The target is a DUF559 domain-containing protein from Nocardioides.

Target sequence: MCAPTPLPDHPFTATTARARGWSPARLRSAVIQGEVRRVLHGAYVRADVPDDPPLRAAAAALVLPPRMVVCDRSAAWLHGVDAFDPQALDVPPRLEMVAPDGTRPRTQGVRGGRRTLVPDDIVLLDGVQVTSPLRTAADLARQRGRLGAIAVLDAFARHHELTRADYARITLRLAGLRGVTQLRELGHQAHSLAESPGESWTRQLIVDHQLPLPTSQFTVRLEGATYRLDLAYPHLRVAVEYDGEEFHTDPAHVEHDRARRAALRRAGWIVIVVTKNDVSGNALDRWIAELRSAVRERAPQGPARYARGERTSSYPRRRAR

Starting minibinder sequence: MKKTKEQKELEEFQEAYNEYEEKYPFQPPKDFDEDDPLFKKLNAAFKKYRGIEILDFYKAFLR

Folding the sequences together gives this model.
């Protein structure tokens, strides 16, 4: 068997691989063996090449038809934003795209209806046309369910320094489009502090259940260590932590998390843990009720409450002071 | 990496909280003395960060 020419250190197509002596079967075997990875449908790279924005743009350039614009999740991916469940994508993912004149594309990976883009909505990433960070965030926020939408807006606020003012401006320009009411509402609530989609989801669920906005990413110093809390009411010592479960098979990670939460609880913190299974239904209702009970237990009972002349001063039960 | 306005305001609140807690270690339930200079500093940082006063924030827990 003749040795093929080495594969390039940049993205390539099956046609390029074949020209270097890599038959489709040989290429498929290299993918199975982990020597090559499929970046997109129709685009490959050697496994030893790091995944970064230039690599992603180079892969997109191989498969993007002329005059098409990368949009939606694919645009977020090119912008270095991953606020999505990886398991929701095809394997390998197909590039999402639109024609800038508003016609519906006939290519694979189609998402939703008509889309008219203005020049400010299109940027070039190494020669690849892609919706701007702001337009990408806005389109995803108006298209997705409420929790997915706030997670996208937060992620773009963090990674691309988009502000609530930026979101307000594009919302005005997109008036009348499907989902713009949600974009308007959530664009006012987005911020740059959430470090994962689950933190964004949890924060939004708290606010939607009429609890006060918690502090994001609050630092606690305990027993010579420093801990960063996803969401907290610091002066009540109540915390809500999102647990993504991606590290639950690593015993060292599990023990570290357990020890961390134990240290917090020894210092008087109430720690409520939220997982992806707790974002709806009875599981949601239970931890929201637990949170409400915890914050009510710890809320100040001071002079401001009694100084307002509330008609609760003579309850039947005695109160400890 | 450039800090956002939100991160800077959080850091100021964090510093004021640490200073307050150093003098007044946590004991629930917690009463605030509105005339305390450390409370005033904490409240000012919280208001800058959240746009509301600490005691008004607490009224939402009491409804």
């Amino acid at each position: 068997m003749c040795a093929p020419t080495p594969l390039p250190d940049h993205p390539f197509t099956a046609t390029t691989a074949r020209a270097r002596g890599w038959s489709p079967a040989r290429l498929r075997s290299a993918v199975i063996q982990g020597e090559v990875r499929r970046v997109l449908h129709g685009a490959y790279v050697r496994a030893d090449v790091p995944d970064d924005p230039p690599l992603r743009a180079a892969a997109a350039a191989l498969v993007l038809p002329p005059r098409m614009v990368v949009c939606d999740r694919s645009a977020a991916w090119l912008h270095g934003v991953d606020a999505f469940d990886p398991q929701a994508l095809d394997v390998p993912p197909r590039l999402e795209m639109v024609a800038p004149d508003g016609t519906r594309p006939r290519t694979q990976g189609v998402r939703g209806g008509r889309r008219t883009l203005v020049p400010d909505d299109i940027v070039l990433l190494d020669g690849v046309q892609v919706t701007s960070p702001l337009r990408t965030a806005a389109d995803l926020a108006r298209q997705r369910g409420r929790l997915g939408a706030i997670a996208v807006l937060d992620a773009f606020a963090r990674h691309h320094e988009l502000t609530r003012a930026d979101y307000a401006r594009i919302t005005l320009r997109l008036a009348g489009l499907r989902g713009v009411t949600q974009l308007r509402e959530l664009g006012h609530q987005a911020h740059s502090l959430a470090e994962s989609p689950g933190e964004s989801w949890t924060r939004q669920l708290i606010v939607d259940h009429q609890l006060p906005l918690p502090t994001s990413q609050f630092t606690v110093r305990l027993e010579g260590a420093t801990y960063r809390l996803d969401l907290a009411y610091p002066h009540l010592r109540v915390a809500v932590e999102y647990d993504g479960e991606e590290f639950h098979t690593d015993p060292a990670h599990v023990e570290h998390d357990r020890a961390r939460r134990a240290a917090l609880r020894r210092a008087g913190w109430i720690v409520i843990v939220v997982t992806k299974n707790d974002v709806s239904g009875n599981a949601l209702d239970r931890w929201i009720a637990e949170l409400r009970s915890a914050v009510r237990e710890r809320a100040p009972q001071g002079p401001a409450r009694y100084a307002r002349g509330e008609r609760t001063s003579s309850y039947p039960r005695r109160r400890a002071r | 990496m450039k800090k956002t306005k939100e991160q800077k305001e959080l850091e100021e609140f964090q510093e004021a909280y640490n200073e307050y807690e150093e003098k007044y270690p946590f004991q629930p339930p917690k009463d605030f003395d509105e005339d305390d200079p450390l409370f005033k500093k904490l409240n000012a940082a919280f208001k800058k960060y959240r746009g509301i006063e600490i005691l008004d924030f607490y009224k939402a827990f009491l409804r």

Every structure and binding effect we discuss is computed, not measured.

Our first trial is Y17M+F46H, and the predicted grip on the target neither tightens nor loosens. In the binder's first helix, Y17 lies against target F218, P234 and H235 and hydrogen-bonds to the backbone of P234. Methionine keeps the packing but cannot make that bond. In the second helix, H46 reaches target H235, where F46 had no steady contact. The swaps may offset each other, or both may matter little. The starting design remains our reference.

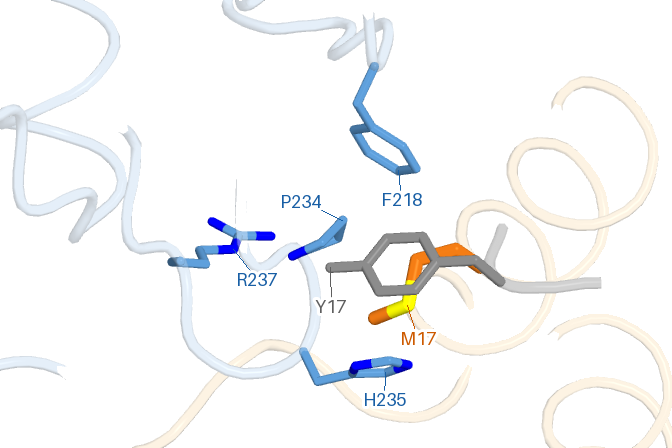
Y17M is shown near target F218, P234, H235 and R237, with the old side chain gray, the new one orange and target residues blue. Throughout, dashed lines are the polar contacts of just the one model drawn; only those that persist from model to model count as bonds in the text.

F39Y, in the binder's second helix, is expected to raise affinity for the target. Neither ring makes steady contact with the target, so the added hydroxyl presumably acts indirectly. The binder settles differently: its P29 meets target L236, and its F46 and I54 meet target H235, while its T4 and E6 give up hydrogen bonds to target S192. We carry F39Y forward as the reference.

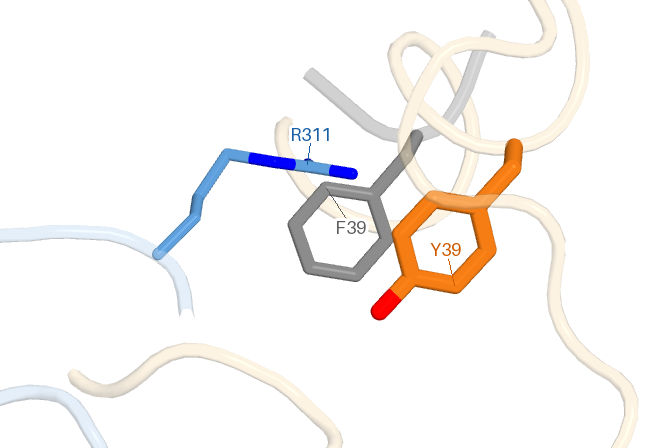
F39Y is shown with target R311.

When E6L+K59E is introduced into the reference, predicted binding declines. In the first helix, binder E6 trades a salt bridge with target R164 for leucine packing against target L193. In the third helix, binder K59 rested on target P300, whereas glutamate only grazes target R305 and T312. Either loss could be responsible, and we keep neither swap.

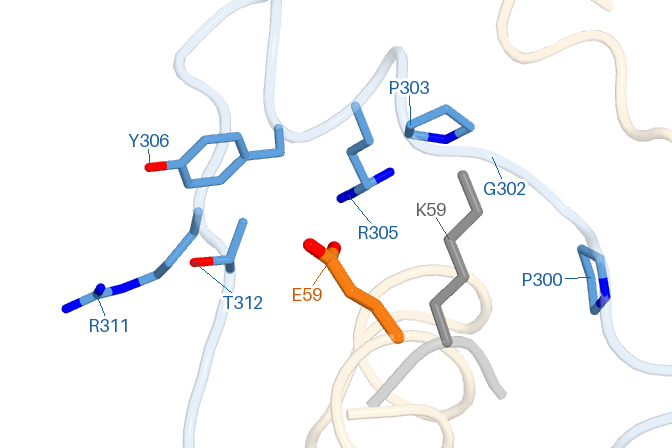
K59E is shown with target P300, R305, T312 and their neighbors.

As a result of K30S, computed affinity decreases. Neither side chain at this binder loop position holds a steady target contact, so there is no direct explanation. The pose does move, and binder E34 loses its salt bridge with target R305, among other changes. The lysine stays.

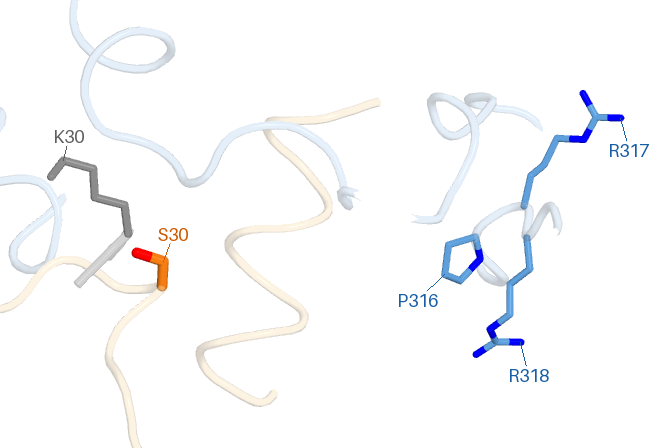
K30S is shown with target P316, R317 and R318.

Next is P25Q, whose predicted affinity sinks far below the reference. Binder P25, in the loop after the first helix, only brushes target R237, and glutamine finds no steady partner. But proline restricts the backbone, and it may hold this loop in shape. Consistent with that, the loop's contacts rearrange: binder F26 stops packing against target R237, and binder P29 leaves target L236 and P300. We keep the proline.

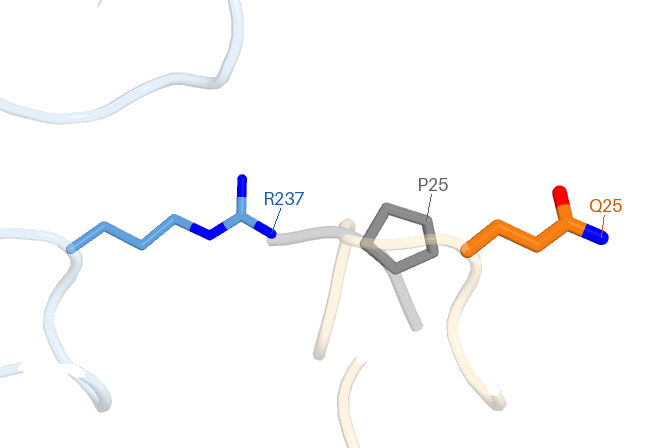
P25Q is shown beside target R237.

For P29S+L62F, the predicted outcome is a loss of affinity. Binder P29 nestles against target H235, L236 and P300, and serine replaces all that with a hydrogen bond to the backbone of target E297. Near the binder's C-terminus, L62 had only glancing contacts, while phenylalanine reaches target Y306. Losing the proline's packing is a plausible cause, though we cannot separate the swaps. The reference stands.

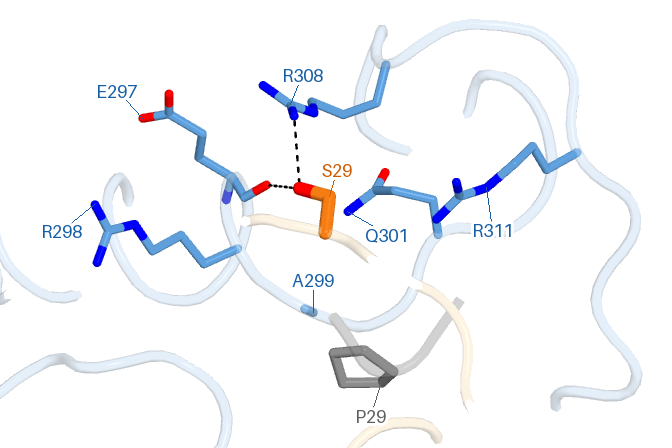
P29S is shown near target E297, R298 and A299, with the old binder laid onto the new pose.

With E34Q+F57N, the modelled grip on the target tightens. Neutralizing binder loop residue E34 removes its salt bridge with target R305. In the third helix, N57 still sits against target P212 and L213, as phenylalanine did, and its amide adds a hydrogen bond to the backbone of L213. The pose shifts too, and binder T4 and E6 hydrogen-bond to target S192. The new backbone bond is an appealing explanation, but the gain belongs to the pair, and both swaps enter the reference.

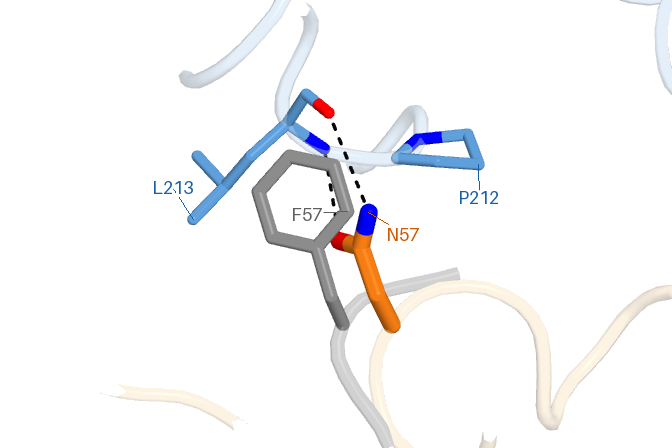
F57N is shown with target P212 and L213, with the old binder laid onto the new pose.

F61I is expected to lower affinity for the target. Binder F61, just past the third helix, covers target P212, V295 and R296. Isoleucine keeps P212 and V295 and picks up L211, but loses R296. A smaller, branched side chain may cover this patch less well than a flat ring. Farther away, binder P28 comes off target P300 and Q301. We retain F61.

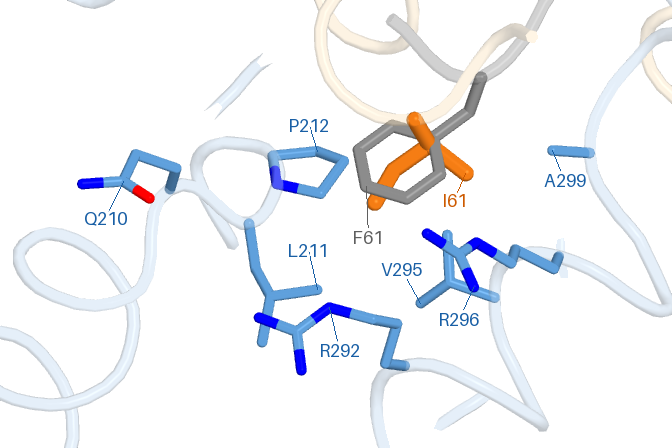
F61I is shown among target L211, P212, V295 and R296.

When K30S is introduced into our present reference, predicted binding holds steady. In this pose, binder K30 touches target P300 and makes a backbone-to-backbone hydrogen bond with target A299. Serine keeps the P300 contact and loses the bond, at no evident cost. The contacts don't explain why this swap hurt earlier, but notice that its effect depends on the design around it. The reference is unchanged.

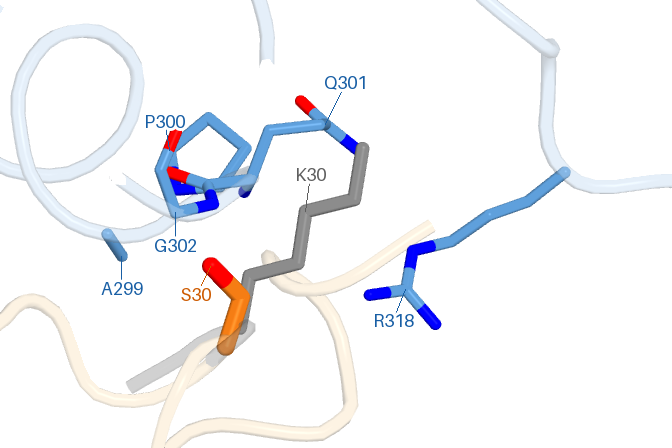
K30S is shown with target A299, P300, Q301 and G302.

As a result of N57I, modelled affinity decreases. Isoleucine still touches target P212, but it loses the packing against target L213 and has no polar group to bond with that backbone. This swap comes alone, so it gives us firmer grounds to infer that the asparagine's fit against L213 is useful. N57 stays.

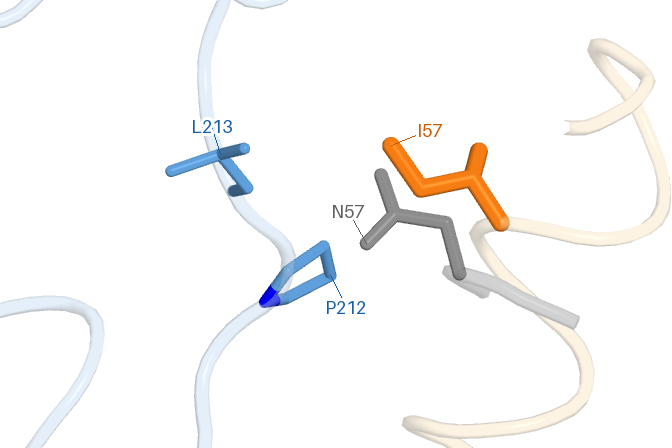
N57I is shown beside target P212 and L213.

The F13Y+N18W variant's predicted affinity falls below the reference. Both positions lie in the binder's first helix. F13 touches target T215 and F218; tyrosine keeps F218, leaves T215 and hydrogen-bonds to target H235. N18 had no steady contact, whereas tryptophan lies against target T219 and R221 and bonds to the T219 backbone. These additions don't account for a decline, but the pose shifts and binder P28 again leaves target P300 and Q301. Neither swap is kept.

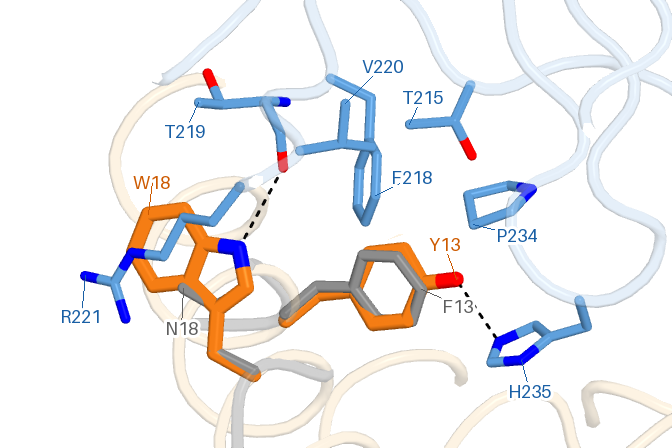
F13Y+N18W is shown near target T215, F218, T219, R221 and H235, with the old binder laid onto the new pose.

For N57W+F61Y, we get a large predicted loss of affinity. Tryptophan at binder position 57 reaches target P212 and Y233 but abandons L213, backbone bond included. Y61 keeps the phenylalanine's contacts and adds target L211. Losing L213 echoes N57I, and enlarging two nearby side chains may also crowd the site, although neither swap is tested alone. We stay with the reference.

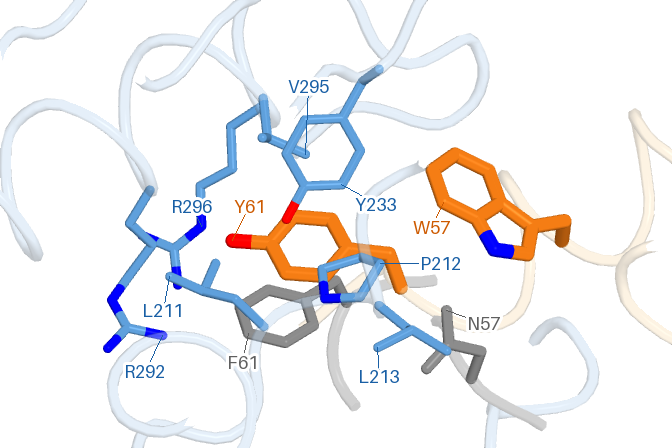
N57W+F61Y is shown among target L211, P212, L213, Y233, V295 and R296.

With R50N+N57Y, the computed grip loosens. From the second helix, binder R50 lies along target L213 and hydrogen-bonds to the backbone of target P214; the shorter asparagine does neither. Y57 retains the P212 contact and the bond to the L213 backbone, but packs against target Y233 in place of L213. So that bond alone is not enough here, and losing the packing on L213 from both positions may matter. Both swaps are dropped.

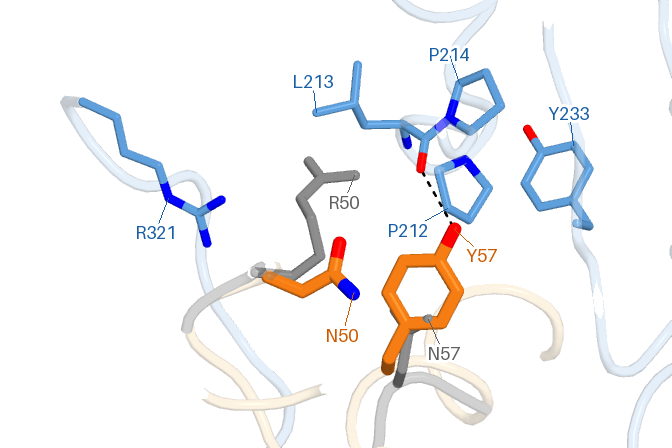
R50N+N57Y is shown near target P212, L213, P214 and Y233, with the old binder laid onto the new pose.

E22D is expected to lower affinity for the target. Binder E22, in the first helix, has no steady target contact, while the shorter aspartate forms a salt bridge with target R221. That looks favorable locally, but the pose moves, with binder F26 leaving target P303 and binder P28 leaving target P300 and Q301. Aspartate also suits helices less well, which could contribute. We keep E22.

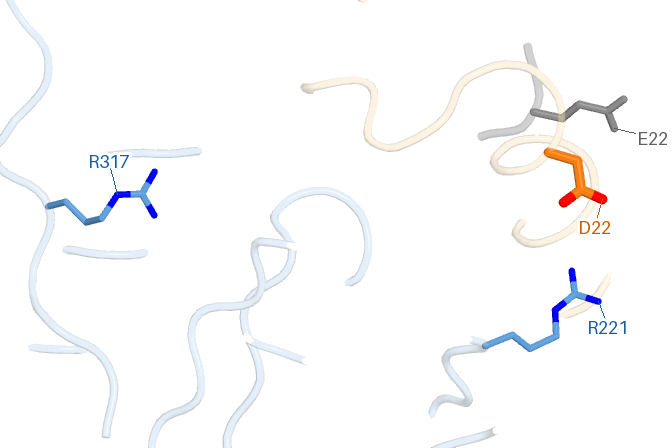
E22D is shown with target R221 and R317.

The best design overall therefore carries E34Q+F39Y+F57N. It is predicted to bind better than the starting design, with a confidently modelled interface.

Final sequence: MKKTKEQKELEEFQEAYNEYEEKYPFQPPKDFDQDDPLYKKLNAAFKKYRGIEILDNYKAFLR

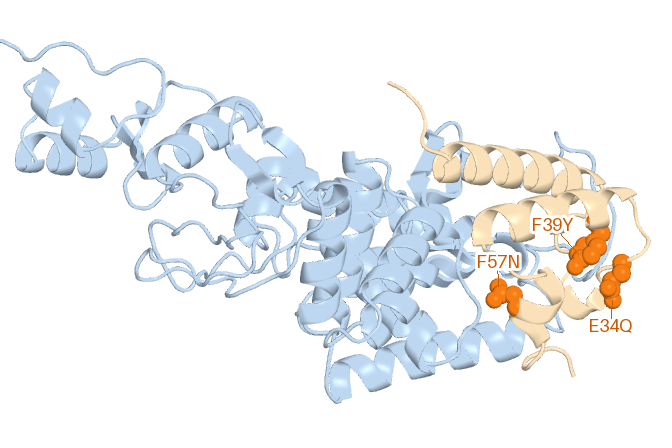
The final complex is shown with the target pale blue, the binder pale orange and side chains that differ from the start as orange spheres.

So what does this target want? Around target P212, L213 and P214, the predictions favor side chains that both pack and hydrogen-bond to the backbone: a compact asparagine at binder position 57 and a long arginine at 50. Beside them, they favor phenylalanine at 61, covering target P212, V295 and R296. In the binder's first helix, L10, F13 and Y17 supply hydrophobic and aromatic packing from target L193 through F218 to H235, while E21 pairs with target R237. Away from direct contact, tyrosine is favored at binder position 39.

The predictions also favor preserving the binder's proline-rich loop, especially P25, with P28 and P29 lying against the target around P300 and L236. They weigh against isoleucine at 57 or 61, and against large rings at 57, at least in the combinations tried. And they caution against chasing new contacts for their own sake, since added hydrogen bonds and a new salt bridge came with weaker predicted binding when the rest of the interface shifted.